# Redesigning a minibinder against an FMN reductase-like protein

The target was an NADPH-dependent FMN reductase-like domain-containing protein from the Terrabacteria group.

Target sequence: MQLLLISGSLRAGSSNAAVLATAAALAPEGVTTTTYDGMAGLPHFNPDDDRDPLPGPVAELRAAIGAASAVLFCTPEYAGALPGSFKNLLDWTIGGGEMYQKPVAWINASSVAAPTGGAGAHDSLRSVLTYAGTKIVEDACARVPVVRAAVEDGLVTDPEIRARIAEAVTALRDFA

Starting binder: QNLEEKRDEAMRDMRLLKELIFEYRDNKGDPEKQKELRKEIKKVEKRLRENGFNVEFIEHVYLQ

A model of the two together, with the target as the first chain:
Amino acid sequence: MQLLLISGSLRAGSSNAAVLATAAALAPEGVTTTTYDGMAGLPHFNPDDDRDPLPGPVAELRAAIGAASAVLFCTPEYAGALPGSFKNLLDWTIGGGEMYQKPVAWINASSVAAPTGGAGAHDSLRSVLTYAGTKIVEDACARVPVVRAAVEDGLVTDPEIRARIAEAVTALRDFA
Amino acid sequence: QNLEEKRDEAMRDMRLLKELIFEYRDNKGDPEKQKELRKEIKKVEKRLRENGFNVEFIEHVYLQ
């Protein structure tokens, strides 16, 4: 299984990035991971630009999704919803077809102090992934609160949190 | 038909649908051409819909 990891955060040292880096480090036998790192370079979605030749960053995003067996997301919640940059990434996926029936899941790492626990962002993410025609792997979707203190050198260190991250990846592998 | 084949068909049909919609917009001064393009658009949308893809929102996004 080739697993594509996409963070909804642009922040250096983001807990979301740390969760995905930890998923990569804990990937079980039969799982190869790729971390998507092009989100900051995506142009603003304009449907008039979604034709050949595609903007280079968009072509790279779609190629990465097309090559993947599954996609694992980890996103913060900004203003009760998805981060604007991450919603922009998702907008670009709608016209490509690479997400069609693609196995997908998320880890909601919003801390226990988050006012909604990340619910607004993840309700929106579910709506988008449903609209894109993905295969949401419900057993792989998880709420795994992560505080910054649980992150060292870009990885989650807490054994209980690490076990739950590994379980999500294994559930995606076993679905395939 | 396996899932990979279905996805490849959807990707081709999505590309074709967008191309037809852009051509439709490019021919606003040619009603006969637009009529033929609408027929082709409906065929592609029917295939995508039969495979469970929600195409009405795609048309709305790209046509306007």
């Amino acid at each position: 299984m080739q697993l594509l990891l996409i963070s909804g955060s642009l922040r250096a040292g983001s807990s979301n990035a740390a969760v995905l880096a930890t998923a990569a480090a804990l990937a079980p036998e039969g799982v190869t991971t790729t971390t998507y790192d092009g989100m900051a370079g995506l142009p603003h979605f304009n449907p008039d630009d979604d034709r050949d030749p595609l903007p280079g960053p968009v072509a790279e995003l779609r190629a990465a999704i097309g090559a993947a067996s599954a996609v694992l997301f980890c996103t913060p919640e900004y203003a009760g919803a998805l981060p604007g940059s991450f919603k922009n990434l998702l907008d670009w996926t709608i016209g490509g077809g690479e997400m069609y029936q693609k196995p997908v899941a998320w880890i909601n790492a919003s801390s226990v102090a988050a006012p909604t626990g990340g619910a607004g962002a993840h309700d929106s993410l579910r709506s988008v992934l449903t609209y894109a025609g993905t295969k949401i792997v419900e057993d792989a979707c998880a709420r795994v609160p992560v505080v910054r203190a649980a992150v060292e050198d870009g990885l989650v260190t807490d054994p209980e949190i690490r076990a739950r991250i590994a379980e999500a990846v294994t559930a995606l592998r076993d679905f395939a | 038909q396996n899932l990979e084949e279905k996805r490849d068909e959807a990707m081709r049909d999505m590309r074709l649908l967008k191309e037809l919609i852009f051509e439709y917009r490019d021919n606003k001064g040619d009603p006969e051409k637009q009529k033929e393009l609408r027929k082709e658009i409906k065929k592609v949308e029917k295939r995508l819909r039969e495979n469970g893809f929600n195409v009405e929102f795609i048309e709305h996004v790209y046509l306007q």

Every structure and every effect on binding described here came from computation, with no experimental measurement behind it.

## Round 1: Phe57Ile/Tyr62Met

We begin on the binder's third helix. Phe57 rested against the target's Tyr131, while Tyr62 lay on target Pro47, Asp50 and Gly95 and hydrogen-bonded to Asp50.

With both replaced, the design was predicted to bind far more weakly than the start, which remained the current lead. The model could no longer place the binder reliably, so we had no new contacts to read. Methionine lacks tyrosine's ring and hydroxyl, a plausible cost, though Ile57 may have contributed.

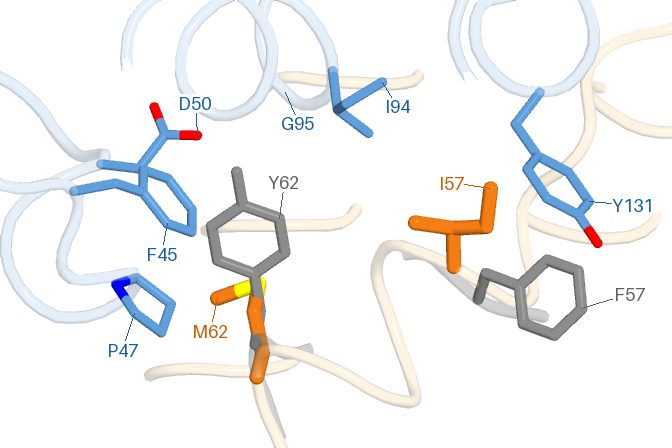
Tyr62Met and Phe57Ile near target Pro47, Asp50 and Tyr131, with old side chains in gray, new ones in orange and target residues in blue. Here and below, any dashes link polar atoms that lie close in one sampled model; the discussion ignores those that don't recur across predictions.

## Round 2: Lys18His/Val61Ile

Lys18, on the binder's first helix, formed a salt bridge with target Asp50 and hydrogen-bonded to the Gly95 backbone, close to the like-charged Arg62. On the third helix, Val61 touched target Phe45 and Pro47.

The pair was expected to reduce affinity and was dropped. Ile61 kept valine's partners. His18 hydrogen-bonded to the backbone of target Asp50 and Gly95, but the salt bridge was gone, making the lost charge the likelier cause.

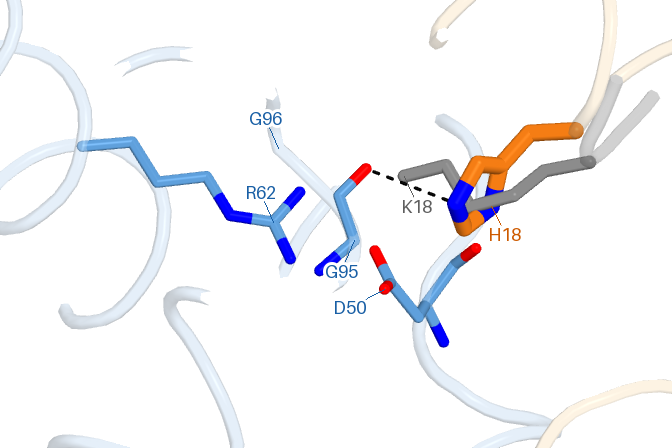
Lys18His beside target Asp50, Arg62 and Gly95.

## Round 3: Arg7Tyr/Tyr62Asn

Arg7, early in the first helix, leaned on target Glu98 and Tyr100 and hydrogen-bonded to the backbone of Tyr100 and Gln101, near the positive Lys102. Binder Tyr62 still held its place against target Pro47, Asp50 and Gly95.

This variant was predicted to bind much worse, and the start was retained. Again no trustworthy arrangement of the complex emerged. Both such cases had removed Tyr62, which suggested an anchoring role, although each included a second substitution.

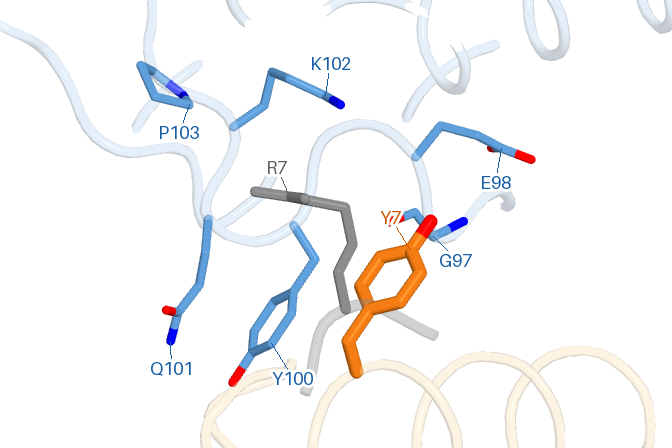
Arg7Tyr near target Glu98, Tyr100, Gln101 and Lys102.

## Round 4: Arg7Ala/Arg15Leu

Now consider two arginines of the first helix: Arg7, with its bonds to the target's backbone at Tyr100 and Gln101, and Arg15, which paired with target Asp52.

The result was inferior by the score and was set aside. Ala7 only grazed target Tyr100, Leu15 scarcely reached Gly95 and Gly96, and binder Leu3 lost touch with target Gln101. Polar links had apparently been given up for very little packing.

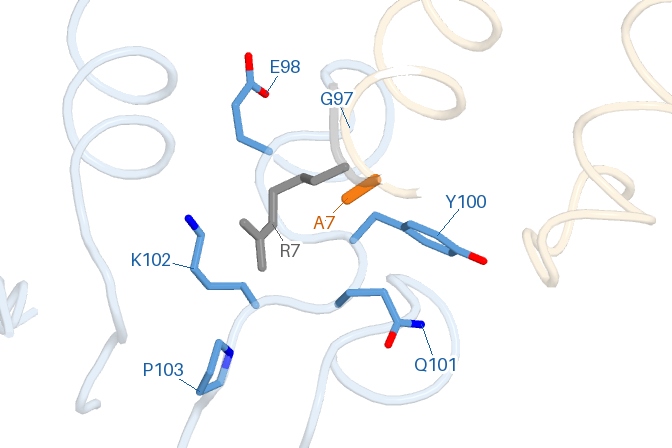
Arg7Ala facing target Glu98, Tyr100 and Gln101.

## Round 5: Met11Ile/Arg15Lys

Staying on that helix, Met11 lay across target Gly97 and Glu98, and one turn along, Arg15 made its salt bridge to Asp52.

The design was predicted to bind more tightly and became the current lead. Ile11 touched the same two residues, and Lys15 preserved the bridge, so the contacts did not explain the gain. Isoleucine, being less flexible than methionine, may have had less freedom to lose on binding.

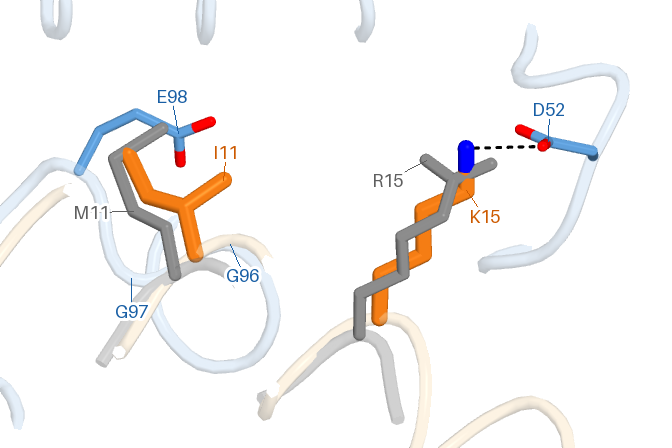
Met11Ile and Arg15Lys opposite target Asp52, Gly97 and Glu98.

## Round 6: Arg7Gln/Asn51Leu

In the current lead, Arg7 touched target Glu98 and the like-charged Lys102 while bonding to the backbone of Tyr100 and Gln101. Asn51, on the binder's second helix, made a backbone hydrogen bond with target Tyr100.

These substitutions were expected to enhance affinity, and both were carried forward. Gln7 and Leu51 each kept a hydrogen bond to target Tyr100 and now also nestled against it. Glutamine offered a hydrogen-bond donor without a positive charge beside Lys102, and leucine offered nonpolar surface for the ring. Either could have helped.

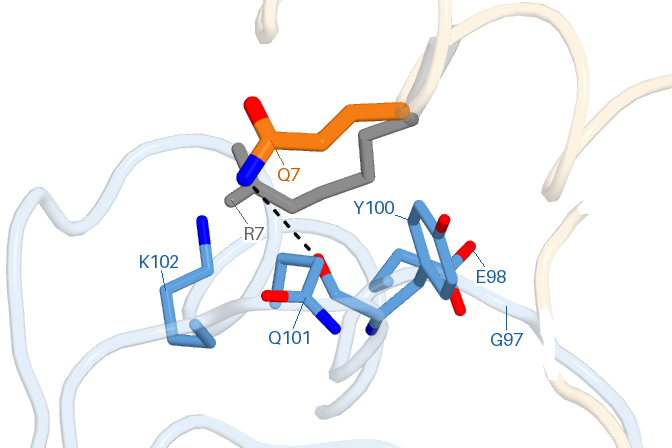
Arg7Gln beside target Tyr100, Gln101 and Lys102.

## Round 7: Ile11Leu/Phe22Tyr

Ile11 covered target Gly97 and Glu98. Farther along the first helix, Phe22 sat against target Asp48, Asp50 and Arg51.

The combination was predicted to be damaging, so the current lead stood. Leu11 kept the same neighbors. Tyr22 gained hydrogen bonds to the backbone of target Pro47 and Asp50 but no longer touched Asp48. Perhaps the longer side chain fitted less well; in any case, extra hydrogen bonds did not guarantee a better prediction.

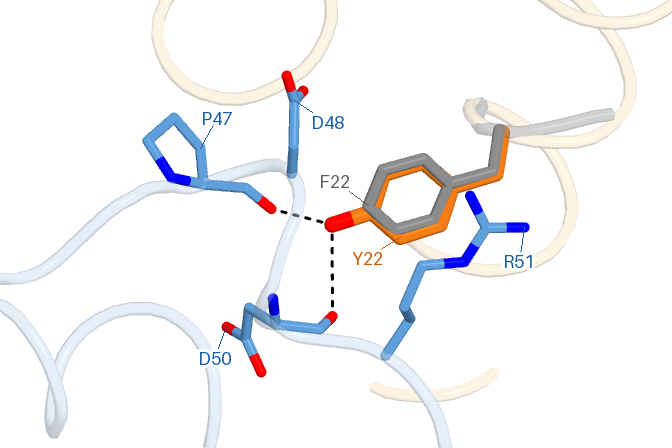
Phe22Tyr among target Pro47, Asp48, Asp50 and Arg51.

## Round 8: Phe22His/Phe57Met/Val61Ile

Here three binder positions changed together. Phe22 faced target Asp48, Asp50 and Arg51, Phe57 met Tyr131, and Val61 met Phe45 and Pro47.

The triple variant was predicted to bind better and took over as the current lead. His22 stayed against target Asp48 and Arg51 and hydrogen-bonded to the Asp50 backbone, while binder Asp26 regained a salt bridge to Arg51. Met57 reached target Ile94 as well as Tyr131, and Ile61 kept valine's partners. A compact polar ring plausibly suited that charged patch, and a flexible chain the hydrophobic one. Notice that Val61Ile had also appeared in round 2, where the outcome went the other way.

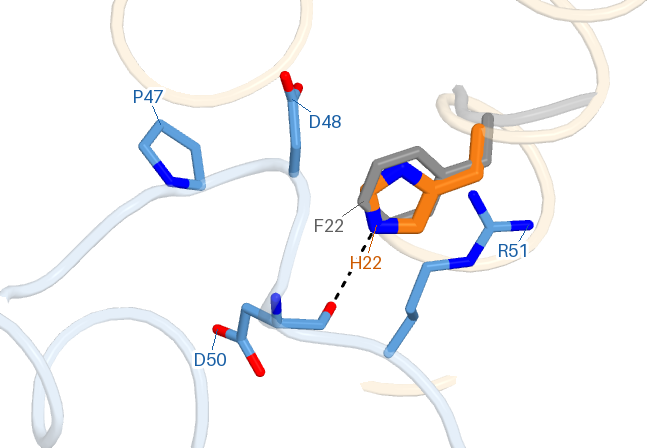
Phe22His next to target Asp48, Asp50 and Arg51.

## Round 9: Glu9Gln/Met14Leu/Lys28Pro/His60Ala

Of these binder residues, only Met14 had a consistent partner, target Gly95. Glu9 in the first helix, Lys28 in a loop and His60 in the third helix had none.

The set was predicted to be advantageous, and all four were kept. Leu14 still lay on Gly95, and the other three still made no lasting contact. Elsewhere, His22 added a hydrogen bond to target Arg51, and Ile61 reached target Ile94. The binder may have settled more snugly, but no single substitution could be credited.

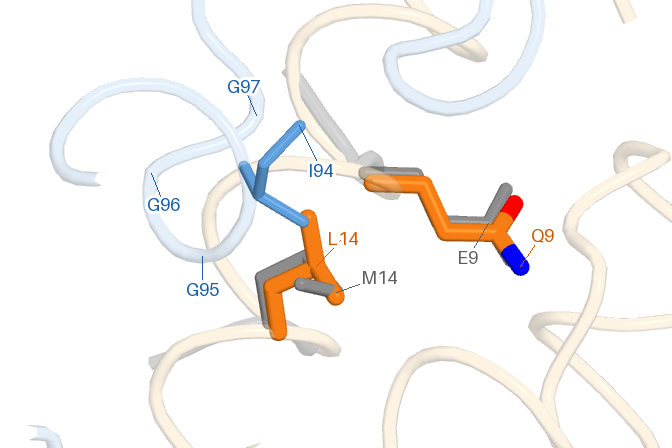
Met14Leu and Glu9Gln, with the target stretch from Ile94 to Gly97.

## Round 10: Ala10Asn/Met57Pro

Ala10, on the first helix, sat against target Tyr100. Met57, on the third, spanned target Ile94 and Tyr131.

Predicted binding was far weaker, and neither substitution was kept. Asn10 still touched Tyr100, but binder Leu51 no longer rested on it. Pro57 held only Tyr131, with binder Ile58 picking up Ile94, and binder Asn54 lost Tyr131. Proline, lacking a backbone NH, may have disturbed the helix, while asparagine may have crowded Tyr100.

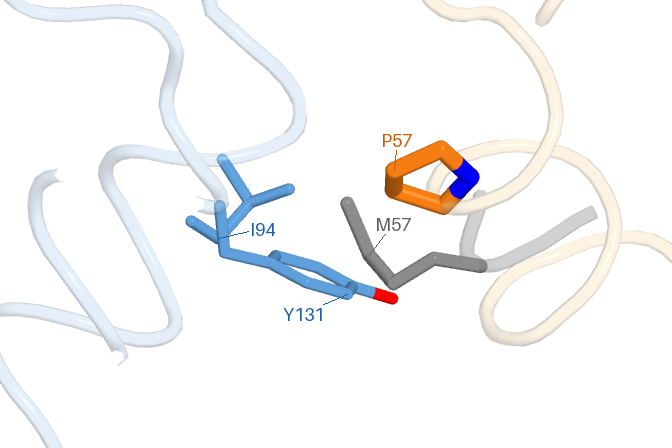
Met57Pro beside target Ile94 and Tyr131.

## Round 11: Lys15Ile/Lys18Arg/Arg25Met

Now look at the first helix's row of positive charges. Lys15, Lys18 and Arg25 formed salt bridges with target Asp52, Asp50 and Asp48, respectively.

The variant was inferior by the score and was discarded. Arg18 kept its bridge and added a bond to the Asp50 backbone, but Ile15 and Met25 found no stable partner. Binder His22 and Tyr62 also lost some packing. Giving up two charge pairs along an acidic stretch was the most natural explanation.

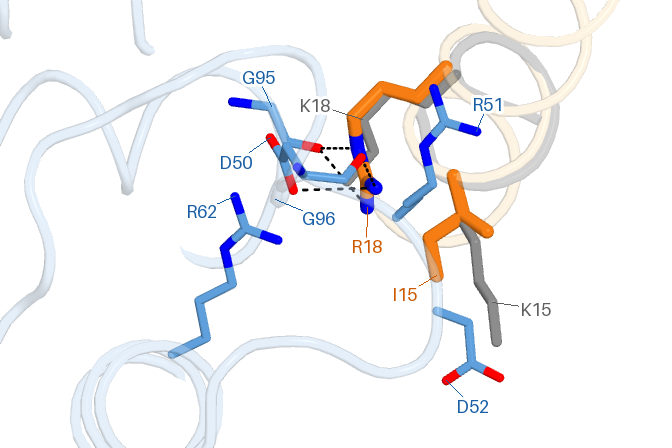
Lys18Arg and Lys15Ile near target Asp50, Asp52 and Arg62.

## Round 12: Leu14Ala/Asn54Asp

Binder Leu14 lay on target Gly95, and Asn54, in the loop before the third helix, touched target Tyr131.

The pair was expected to reduce affinity, leaving the current lead in place. Asp54 kept its contact, whereas Ala14 merely brushed target Gly95, Gly96 and Gly97. Glycines have no side chain to extend toward a partner, so alanine was probably too short, though the new charge at 54 may also have mattered.

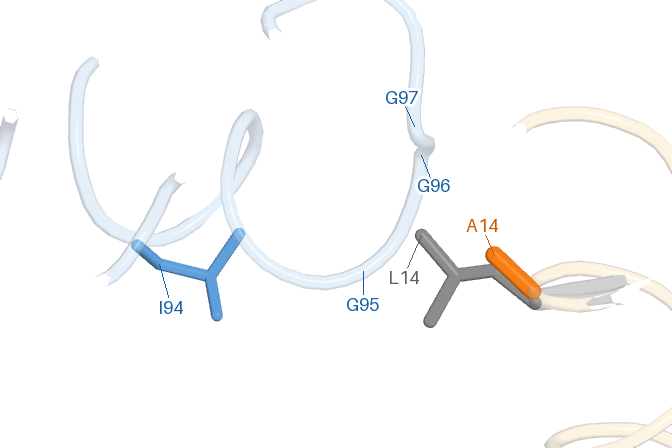
Leu14Ala opposite target Gly95, Gly96 and Gly97.

## Round 13: Lys6Arg/Phe53Glu

Both binder positions faced target Tyr100: Lys6 skimmed it from the first helix, and Phe53 pressed on it from a loop.

This design was predicted to bind worse and was not adopted. Arg6 remained marginal, and Glu53 still touched the tyrosine. The partners were unchanged, but a carboxylate was presumably a poorer neighbor for that ring than phenylalanine had been.

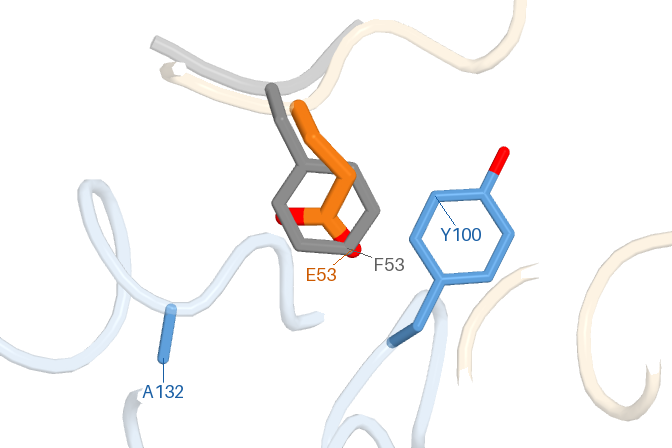
Phe53Glu near target Tyr100 and Ala132.

## Round 14: Ala10Ile/His22Gln

Binder Ala10 was tucked against target Tyr100. His22 touched target Asp48 and Arg51, hydrogen-bonding to Arg51 and the Asp50 backbone.

The change was predicted to be severely damaging, and the current lead stayed. Gln22 lost both hydrogen bonds and touched only Arg51. Ile10 met Tyr100, but binder Leu51 slipped off that ring, and Leu14 and Lys18 no longer rested on target Gly95. As in round 10, a larger residue at 10 may have wedged the surfaces apart.

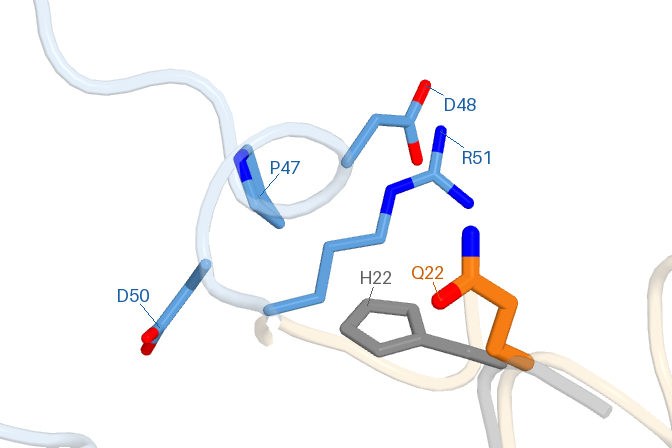
His22Gln beside target Asp48, Asp50 and Arg51.

## Round 15: Leu3His/Lys18Asn

Leu3, near the binder's N-terminus, touched target Gln101. Lys18 lay on target Asp50 and Gly95, salt-bridged to the first and hydrogen-bonded to the backbone of the second.

Affinity was expected to fall sharply, so the pair was dropped. His3 gained hydrogen bonds to Gln101, but Asn18 kept only the Gly95 bond, and His22 lost its bond to target Arg51. New bonds at the edge seemingly could not repay the loss of a central salt bridge.

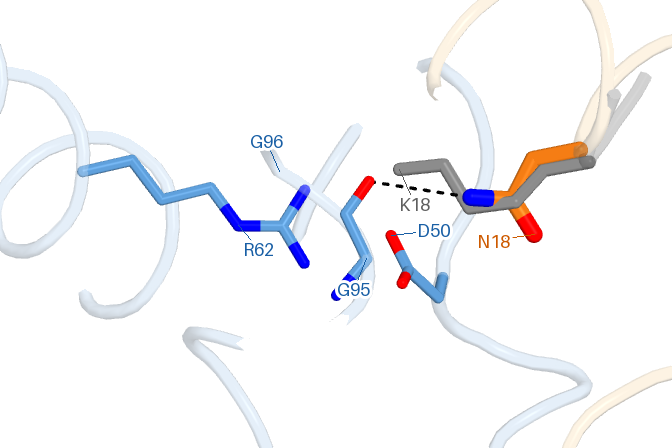
Lys18Asn near target Asp50, Arg62 and Gly95.

## Round 16: Ile11Tyr/Leu14Phe/Arg25Ser/Asn54Ser

Binder Ile11 covered target Gly97 and Glu98, Leu14 covered Gly95, Arg25 paired with Asp48, and Asn54 touched Tyr131.

The variant was predicted to bind much more weakly and was set aside. Tyr11 kept only Glu98, Phe14 spread over Gly95 and Gly97, and Ser54 stayed on Tyr131. Ser25 lost the salt bridge, and binder Tyr62 lost target Phe45. Two large rings may have overfilled the space above the glycines, compounding the missing charge.

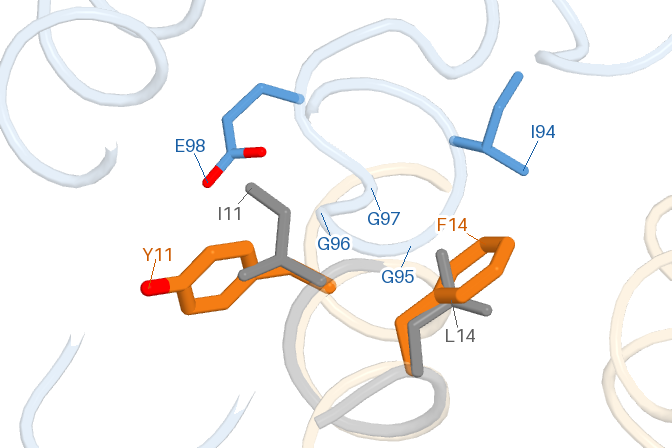
Leu14Phe and Ile11Tyr over target Gly95, Gly97 and Glu98.

## The overall best design

The design from round 9 was the best overall, combining the substitutions of rounds 5, 6, 8 and 9. It was predicted to bind far better than the start, with a confidently modelled interface.

Final binder: QNLEEKQDQAIRDLKLLKELIHEYRDNPGDPEKQKELRKEIKKVEKRLRELGFNVEMIEAIYLQ

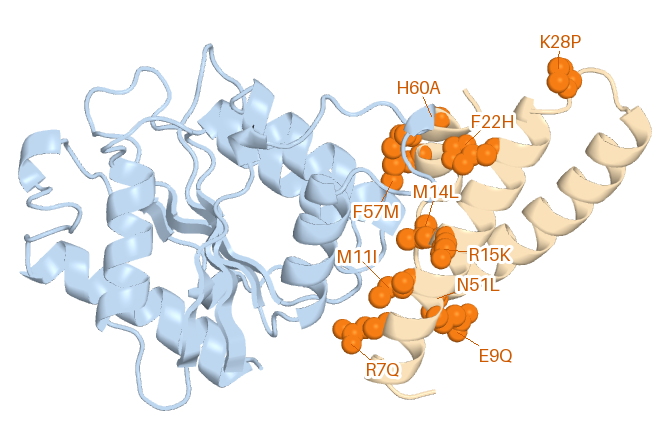
The whole final complex, with the target in pale blue, the binder in pale orange and side chains that differ from the start as orange spheres.

## What this target wants from a binder

Substitutions always came in groups, so these preferences remain inferences. The predictions favored positive charges at binder positions 15, 18 and 25, facing target Asp52, Asp50 and Asp48, with histidine at 22 and Asp26 engaging target Arg51. Over the target's glycine-rich stretch, they favored medium aliphatic side chains, Ile11 and Leu14. Around target Tyr100, they favored neutral, polar Gln7, small Ala10, and hydrophobic Leu51 and Phe53. On the third helix, they favored Met57 and Ile61 against the target's hydrophobic residues, and Tyr62 bonding to target Asp50.

The predictions argued against removing those salt bridges or Tyr62, enlarging position 10, shrinking position 14, placing rings at 11 and 14, or introducing a charge at 53 or a proline at 57.